Engineer: Let's begin with the two sequences.
Target, a superoxide dismutase from Gammaproteobacteria: MKIFAISYRPPGTTEAAKEPQKIPEAYRAWELYKSGVFREMHWRADGKPGVVLVLECDTVDQAHEALNSLPMVIGGTLAFDVIPVGPYDHFDRLFREEFLG
Starting design, a nanobody: QVQLQESGGGLVQPGGSLRLSCAASGSIVSESTVGWYRQAPGKQREPVAISYRTSSPSYAEPVKGRFTISRDNAQNKVYLQMNSLKPEDTAVYYCWLSQPGRPRGSWGQGTQVTVSS

Here is the predicted structure of the unmutated complex.
């Protein structure tokens, strides 16, 4: 299933606490990308700090397992809102017999 | 098939120490990201300590300075030294291993740690 993960900064996070985690975070994120769990990784461009991740997992628990293995998540300087998604199906309404006819 | 077997849990008084051990088979510890998670009654499973291949371990804030994760690559084992134990450390502790290139981690069966007077 496709899962979006949108980062946010937990209260009390400082840049000093995050700095030593940046390289270890990148290595773990790379491992998760190579495993096929992290499919897309994007910086936010809406004026807020952080990332939007697209994950491919069998379950929401797998998504949490992957995210919880990140150094910054374990250390409390990064957290995620986890949003599983499915296909948008409202376009099926456009192919009902009453509209084709 | 990766198999993980934990040992070393038990009942201990507050302030005491325990050392958890995890024997791995079907995977190479030195080539993996490995760690310990815990689950207290009524709570979600949470990471406690994770050892990465290429960097220093990460620890959950409540255990920093008290718990130490380590590896024995020659014996293919992972350890968790738990010092200054508190009642809130009471949980089932699970060994966890993440192989490079695999989408899912592997879990042990868990070992109970109970901290009470």
């Amino acid at each position: 299933m496709k899962i979006f993960a949108i980062s946010y900064r937990p209260p009390g996070t400082t840049e000093a606490a995050k700095e030593p985690q940046k390289i270890p975070e990148a290595y773990r994120a790379w491992e998760l990308y190579k495993s096929g769990v992290f499919r897309e990784m994007h910086w936010r461009a809406d004026g807020k700090p952080g990332v939007v991740l697209v994950l491919e997992c069998d379950t929401v628990d797998q998504a949490h397992e992957a995210l919880n293995s990140l150094p910054m998540v374990i250390g409390g300087t990064l957290a995620f809102d986890v949003i599983p998604v499915g296909p948008y199906d409202h376009f099926d309404r456009l192919f009902r017999e009453e509209f084709l006819g | 098939q990766v198999q993980l077997q934990e040992s070393g849990g038990g009942l201990v008084q507050p302030g005491g120490s325990l050392r958890l051990s995890c024997a791995a088979s079907g995977s190479i510890v030195s080539e993996s990201t490995v760690g310990w998670y815990r689950q207290a009654p009524g709570k979600q499973r949470e990471p406690v300590a994770i050892s990465y291949r290429t960097s220093s371990p990460s620890y959950a804030e409540p255990v920093k300075g008290r718990f130490t994760i380590s590896r024995d690559n020659a014996q293919n084992k992972v350890y968790l030294q738990m010092n200054s134990l508190k009642p809130e450390d009471t949980a089932v502790y699970y060994c966890w291993l993440s192989q490079p290139g695999r989408p899912r981690g592997s879990w042990g069966q868990g070992t109970q740690v109970t901290v009470s007077s």
Where does the nanobody sit?

Analyst: On a mostly helical face of the target, formed by residues between P20 and S35 and between Q62 and G75, with V37, D58 and L70 contributing from loops. It mixes greasy spots (P24, P71, I74) with charged ones (R28, E31, D58, E65). Binder numbering simply runs along the chain. No laboratory measurements are involved: the structures and the binding effects are all computational predictions.

Engineer: The first candidate has two CDR2 mutations, I to L at position 50 and Y to W at position 52. What do the old residues touch, and how does it fare?

Analyst: I50 lies against the target's S69 and I74. Y52 rests on R28 and P71, and its side chain hydrogen-bonds to the backbone of S69. The candidate is far inferior by the score, so the starting design remains the baseline. The model can't place it reliably, which leaves no new contacts to read. Tryptophan is bulkier and lacks tyrosine's hydroxyl, a possible reason, though I50L may share the blame.

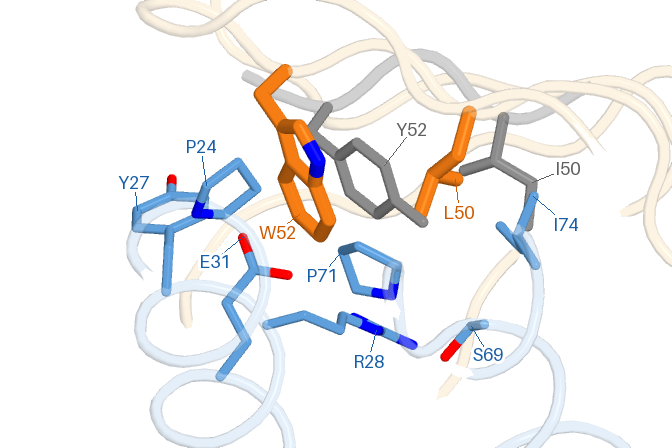
Y to W at position 52 and I to L at position 50, near the target's R28, S69, P71 and I74; old side chains are gray, new ones orange and target residues blue. Each close-up shows one of several predicted models, with close polar atoms joined by dashes; the description keeps to bonds found in a majority of the models.

Engineer: Next, I to H at position 50, with S to E at 98 and G to L at 101 in CDR3. S98 hydrogen-bonds to the target's R28, and G101 only grazes K34 and S35.

Analyst: A large predicted loss; the baseline is unchanged. Again no dependable pose emerges. Histidine is more polar than isoleucine, which may suit I74 poorly, but the three mutations can't be separated. Glutamate's charge should attract R28, so charge alone doesn't explain the result.

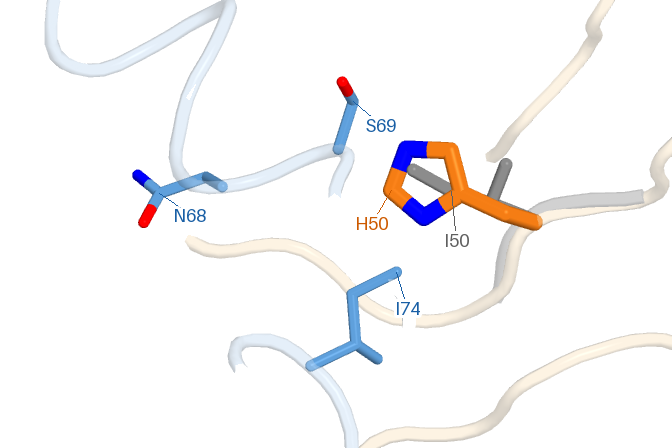
I to H at position 50, laid onto the earlier design's pose, near the target's N68, S69 and I74.

Engineer: What about S to A at position 98 with R to S at 102? Both are in CDR3, and R102 makes only slight contact with the target's S35.

Analyst: This candidate is expected to be a much weaker binder, and the baseline holds. Its placement is too uncertain to list contacts. Alanine has no hydroxyl, so it can't replace serine's hydrogen bond to R28; that is a likely factor, with R102S as a second suspect.

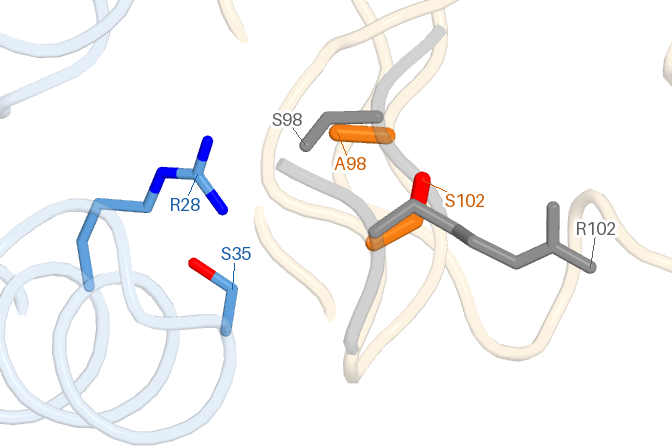
S to A at position 98 and R to S at position 102, near the target's R28 and S35.

Engineer: Now Y to N at position 52, alongside P to I at 103 in CDR3. Y52 has the R28, P71 and S69 contacts you described, while P103 lightly brushes S35, V37 and Q62.

Analyst: By the score it is far inferior, and nothing carries forward. The predicted complex is not settled enough to interpret. Asparagine is polar but small and has no ring, so it probably can't cover R28 and P71 as tyrosine does. P103I remains untested by itself.

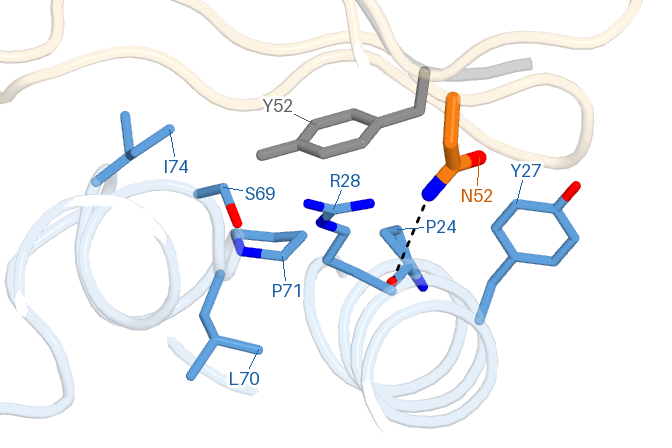
Y to N at position 52, near the target's R28, S69, P71 and I74.

Engineer: The next candidate puts glutamate at two CDR3 positions: W to E at 96 and G to E at 101. What is W96 doing beforehand?

Analyst: W96 lies against the target's E65 and S69 and also hydrogen-bonds to E65. Replacing it here is predicted to diminish binding sharply, and the baseline stays put. There is no credible pose to inspect. A negative side chain at 96 would face the negative E65, so repulsion is a reasonable inference, although G101E came along too.

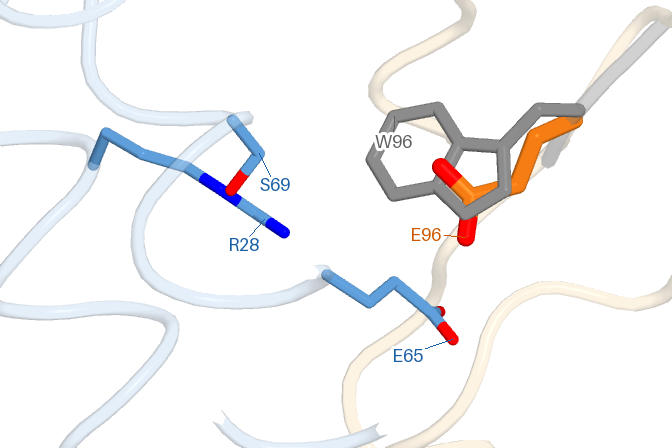
W to E at position 96, laid onto the earlier design's pose, near the target's R28, E65 and S69.

Engineer: Consider P to I at position 57 in CDR2 with R to P at 104 in CDR3. P57 has no lasting target contact; R104 forms a salt bridge with D58 and lies along Q62.

Analyst: A predicted loss, plain rather than large, so the baseline is kept. This time the pose is readable. P104 still touches Q62, but the salt bridge is gone. S56 replaces S55 against P24, and P103 now leans on S35 and V37. Those contacts apparently don't make up for the lost charge pairing with D58.

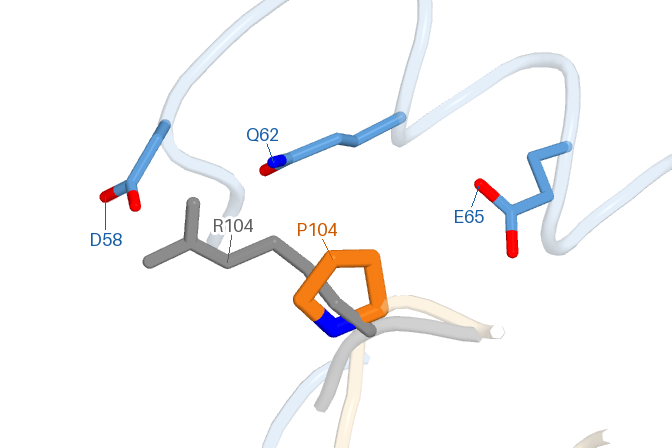
R to P at position 104, near the target's D58, Q62 and E65.

Engineer: Then Y to F at position 52, T to P at 54 and G to N at 101. T54, in CDR2, just grazes the target's Y27.

Analyst: The candidate is far inferior by the score, and the baseline doesn't move. The model reaches no firm placement. Phenylalanine keeps the ring but loses the hydroxyl that bonds to the S69 backbone, which may matter. T54P and G101N could be equally responsible.

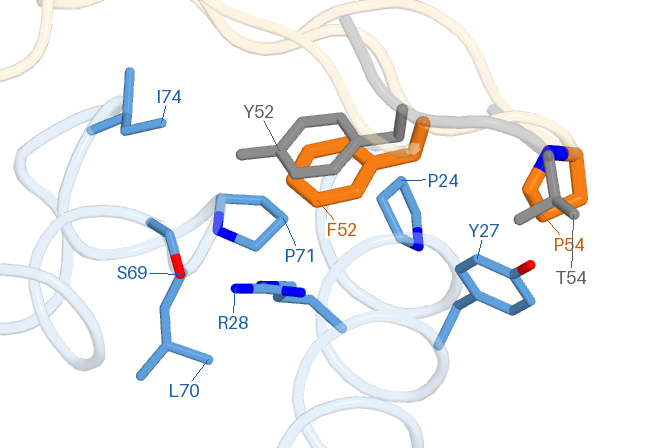
Y to F at position 52 and T to P at position 54, near the target's Y27, R28, S69 and P71.

Engineer: How about Y to R at position 52 with G to L at 101?

Analyst: Binding is predicted to drop heavily, with the baseline unchanged. Contacts can't be assigned. Arginine would bring positive charge to the spot where tyrosine rests on the target's R28, so repulsion is plausible. The leucine at 101 clouds that reading.

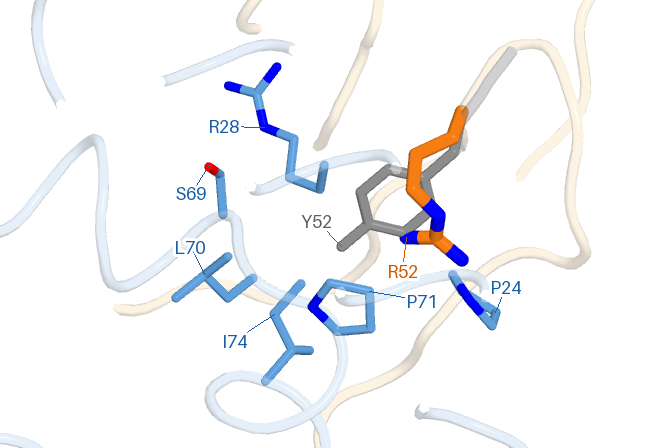
Y to R at position 52, laid onto the earlier design's pose, near the target's R28, S69, P71 and I74.

Engineer: Three mutations next: T to S at position 54, S to I at 58 and R to H at 102. S58 is a CDR2 residue resting against the target's P71 and I74.

Analyst: Expect a much weaker binder, by the prediction; the baseline stays. The pose is again unreliable. Isoleucine should like greasy neighbors such as P71 and I74, so polarity doesn't explain the loss. Its extra bulk might, but the trio can't be untangled.

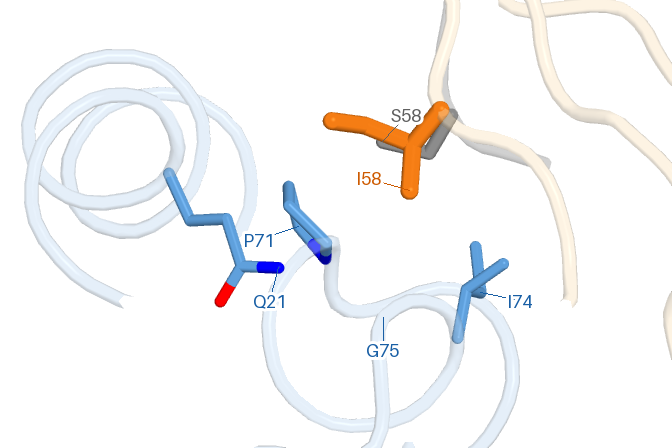
S to I at position 58, near the target's Q21, P71, I74 and G75.

Engineer: The next candidate carries T to I at position 54, S to Y at 56 and G to A at 105. T54 grazes Y27, S56 has no steady contact, and G105, in CDR3, hydrogen-bonds to E65 through its own backbone.

Analyst: It is superior by the score and becomes the baseline, carrying I54, Y56 and A105 forward. I54 now rests firmly on the target's Y27, while Y56 still finds no steady contact. A105 only skims E65, but the binder's framework Y37 settles against E65 and bonds to its backbone. The larger greasy side chain at 54 probably helps, though the three mutations share the credit.

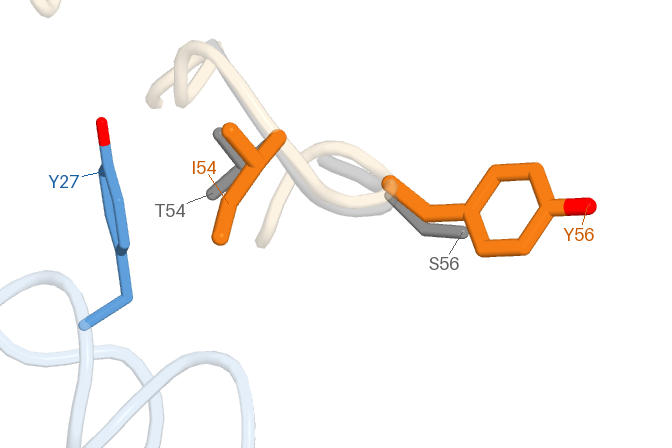
T to I at position 54 and S to Y at position 56, near the target's Y27.

Engineer: On that baseline, take R to S at position 53 in CDR2 with R to K at 102. R53 hydrogen-bonds to Y27.

Analyst: The score is essentially level, so neither mutation is adopted. S53 keeps a hydrogen bond to Y27, and K102 touches S35 as lightly as arginine did. With so little altered at the interface, a flat result makes sense.

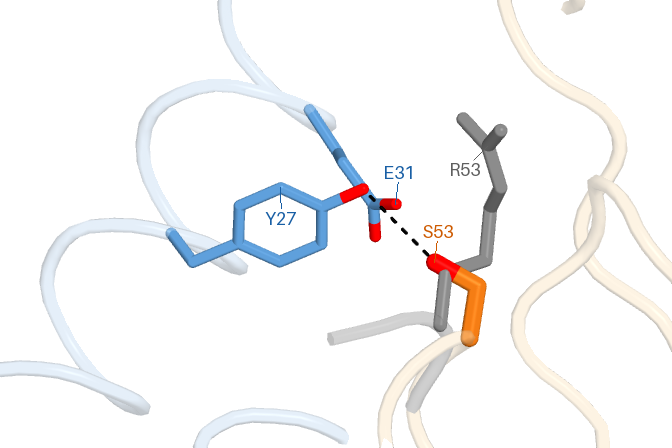
R to S at position 53, near the target's Y27 and E31.

Engineer: Now I to V at position 50, Y to G at 59 and R to F at 104. Y59 is in CDR2, making slight contact with the target's I74 and G75, and R104 still holds its salt bridge with D58.

Analyst: A large predicted loss, leaving the baseline as it was. No trustworthy pose comes out. Phenylalanine has no charge to pair with D58, a likely contributor. Valine is a mild change from isoleucine, but its effect can't be isolated here.

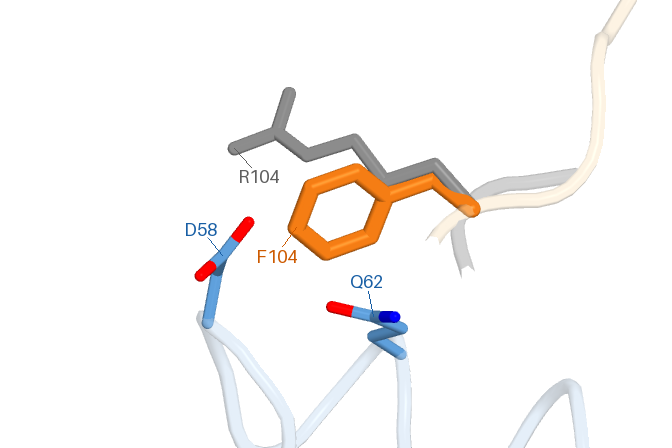
R to F at position 104, laid onto the earlier design's pose, near the target's D58 and Q62.

Engineer: V to I at position 34 in CDR1 comes with A to S at 105. V34 has no steady target contact, and A105 skims E65.

Analyst: The candidate is inferior by the score, though not drastically, and the baseline remains. S105 does gain a hydrogen bond to E65, but Y37 no longer rests against that same residue. One polar contact may simply have been traded for a broader one; V34I could also play a part.

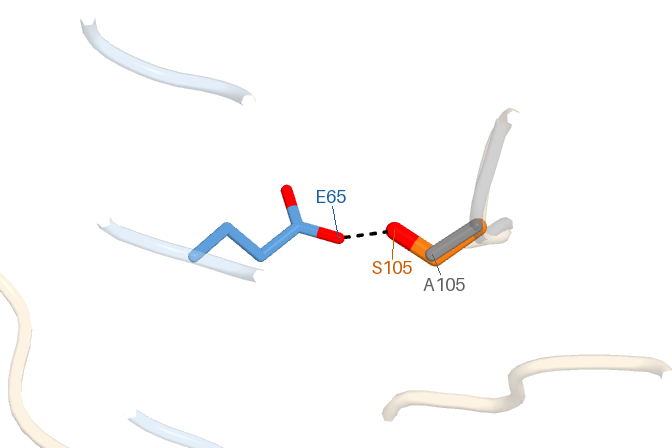
A to S at position 105, near the target's E65.

Engineer: Next are R to L at position 53, S to D at 58 and S to T at 98. In this baseline S58 rests on I74 alone.

Analyst: Predicted binding falls steeply, and none of the three is kept. The contacts are unreadable. Aspartate would set a charge beside greasy I74, a poor match on general grounds. Threonine retains a hydroxyl, so the loss can't be pinned on a missing hydrogen-bonding group at 98.

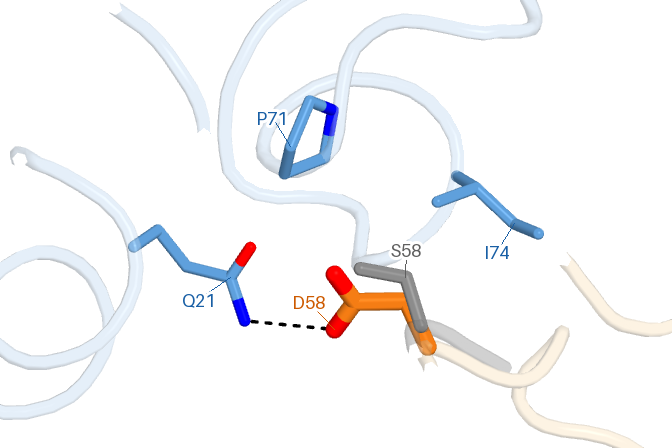
S to D at position 58, near the target's Q21, P71 and I74.

Engineer: Y to K at position 52, S to G at 55 and R to F at 104 arrive together. S55, in CDR2, touches the target's P24.

Analyst: Much inferior by the score; the baseline survives. The model shows no settled arrangement. Here the charges look unhelpful twice over: lysine brings a positive charge near R28, and phenylalanine gives up the pairing with D58. Which matters more is unknown.

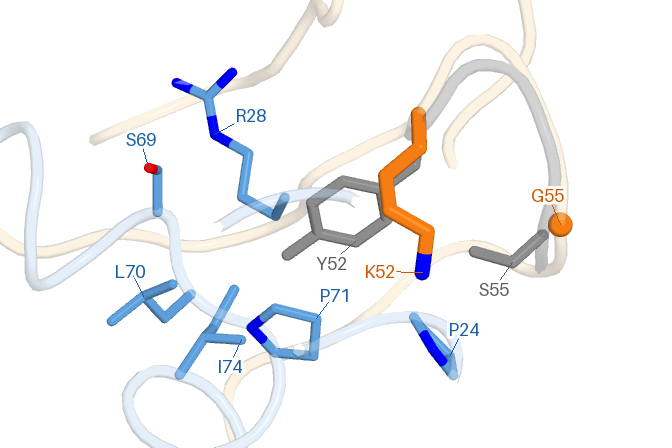
Y to K at position 52 and S to G at position 55, laid onto the earlier design's pose, near the target's P24, R28, S69 and P71.

Engineer: What happens with W to H at position 96, G to Y at 101 and A to H at 105?

Analyst: It is expected to be a far weaker binder, so the baseline stands. Nothing reliable can be said about new contacts. Histidine is smaller than tryptophan and would cover less of E65 and S69, while the large tyrosine at 101 may crowd its surroundings. The combination hides their separate shares.

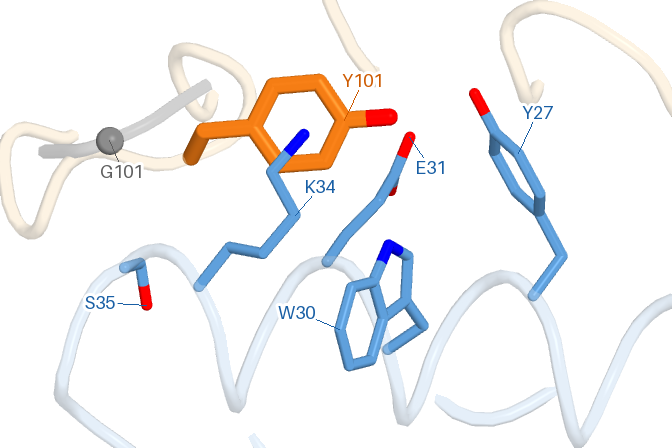
G to Y at position 101, laid onto the earlier design's pose, near the target's Y27, E31, K34 and S35.

Engineer: Two glycines, then: R to G at position 102 and A to G at 105.

Analyst: Another large predicted loss, with no change of baseline. The pose is not dependable, and the old contacts, slight touches on S35 and E65, don't explain the size of the drop. Glycine at 105 was tolerated in the starting design. Added loop flexibility from two glycines is one possibility.

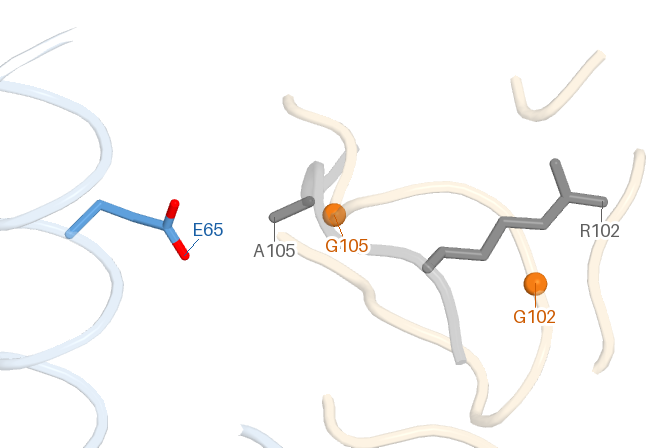
A to G at position 105 and R to G at position 102, laid onto the earlier design's pose, near the target's E65.

Engineer: R to S at position 53 returns, now paired with S to G at 58. R53 bonds to Y27, and S58 rests on I74.

Analyst: This pair is predicted to boost binding, and S53 and G58 join the baseline. S53 now hydrogen-bonds to the target's E31, while G58 merely brushes I74. The contacts only partly explain the gain: the same serine was neutral beside R102K, so the benefit may depend on G58 or on the pairing.

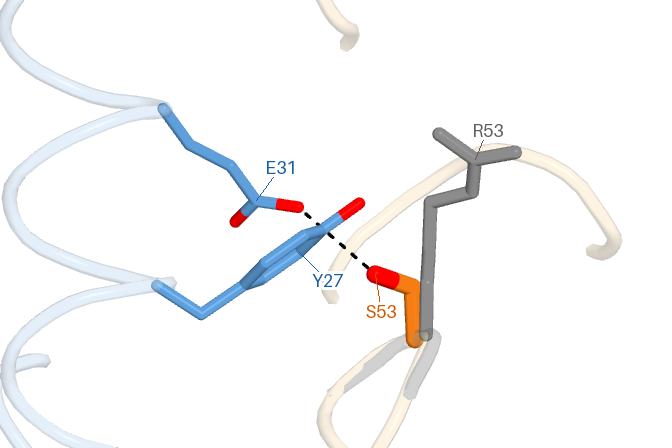
R to S at position 53, near the target's Y27 and E31.

Engineer: And P to I at position 57 with P to V at 100 in CDR3? Neither proline has a steady target contact.

Analyst: A predicted gain; I57 and V100 enter the baseline. V100 now lies against E31 and K34, though I57 still touches nothing steadily. I54 reaches P24 as well, and Y56 finally settles on P24 and P71, while S55 leaves P24. More greasy contact is the probable reason, with V100 the more visible contributor.

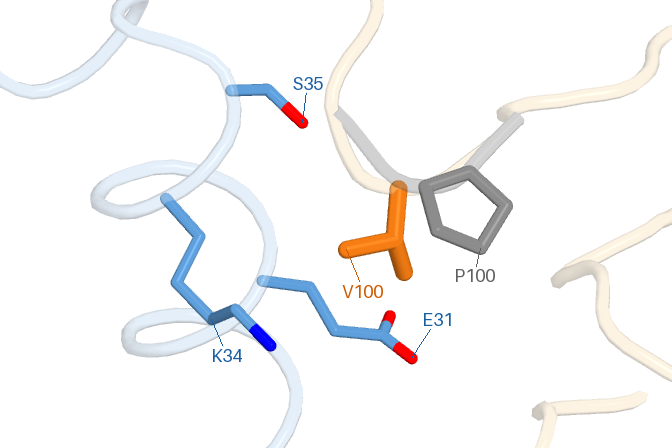
P to V at position 100, near the target's E31, K34 and S35.

Engineer: Which design finishes as the overall best, and what does it look like?

Analyst: That last candidate, far superior to the start by the score. It carries S53, I54, Y56, I57, G58, V100 and A105.
Final design: QVQLQESGGGLVQPGGSLRLSCAASGSIVSESTVGWYRQAPGKQREPVAISYSISYIGYAEPVKGRFTISRDNAQNKVYLQMNSLKPEDTAVYYCWLSQVGRPRASWGQGTQVTVSS
Its interface is confidently predicted, and G101 now hydrogen-bonds to S35 through the binder's own backbone.

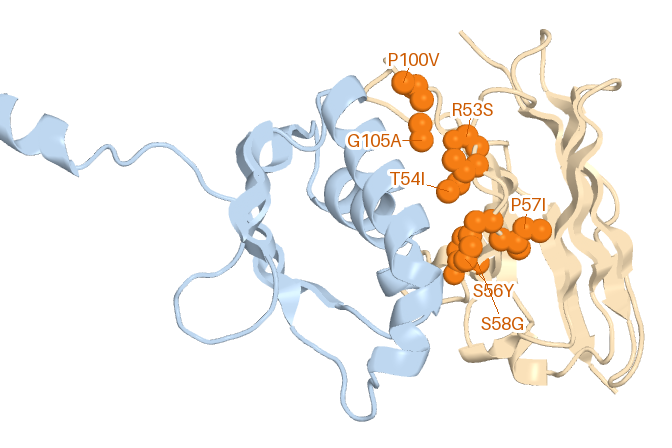
The whole final complex, with the target in pale blue, the binder in pale orange and the side chains that differ from the start as orange spheres.

Engineer: So what does this target want from a binder?

Analyst: The predictions favor keeping a few anchors. At 52 they favor tyrosine, whose ring covers R28 and P71 while its hydroxyl reaches the S69 backbone; W, N, F, R and K all appeared in large losses. At 96 they favor tryptophan against E65 and S69, and at 104 arginine, paired with D58. Serine at 98, bonded to R28, and isoleucine at 50, beside I74, also look worth keeping. Those replacements always came with other mutations, so the evidence is consistent, not isolated.

Around the anchors, greasy or aromatic side chains look favorable where they meet Y27, P24 and P71: isoleucine at 54 and tyrosine at 56. Valine at 100 suits the spot beside E31 and K34. Small residues appear in the gains at 53, 58 and 105, though serine at 105 came with a loss.

What to avoid is a negative charge facing E65, extra positive charge near R28, or losing the partner for D58. Side chains at 101 are also risky: L, E, N and Y all came with large losses, never alone. Position 57 stays open, since isoleucine there appeared in both a loss and a gain.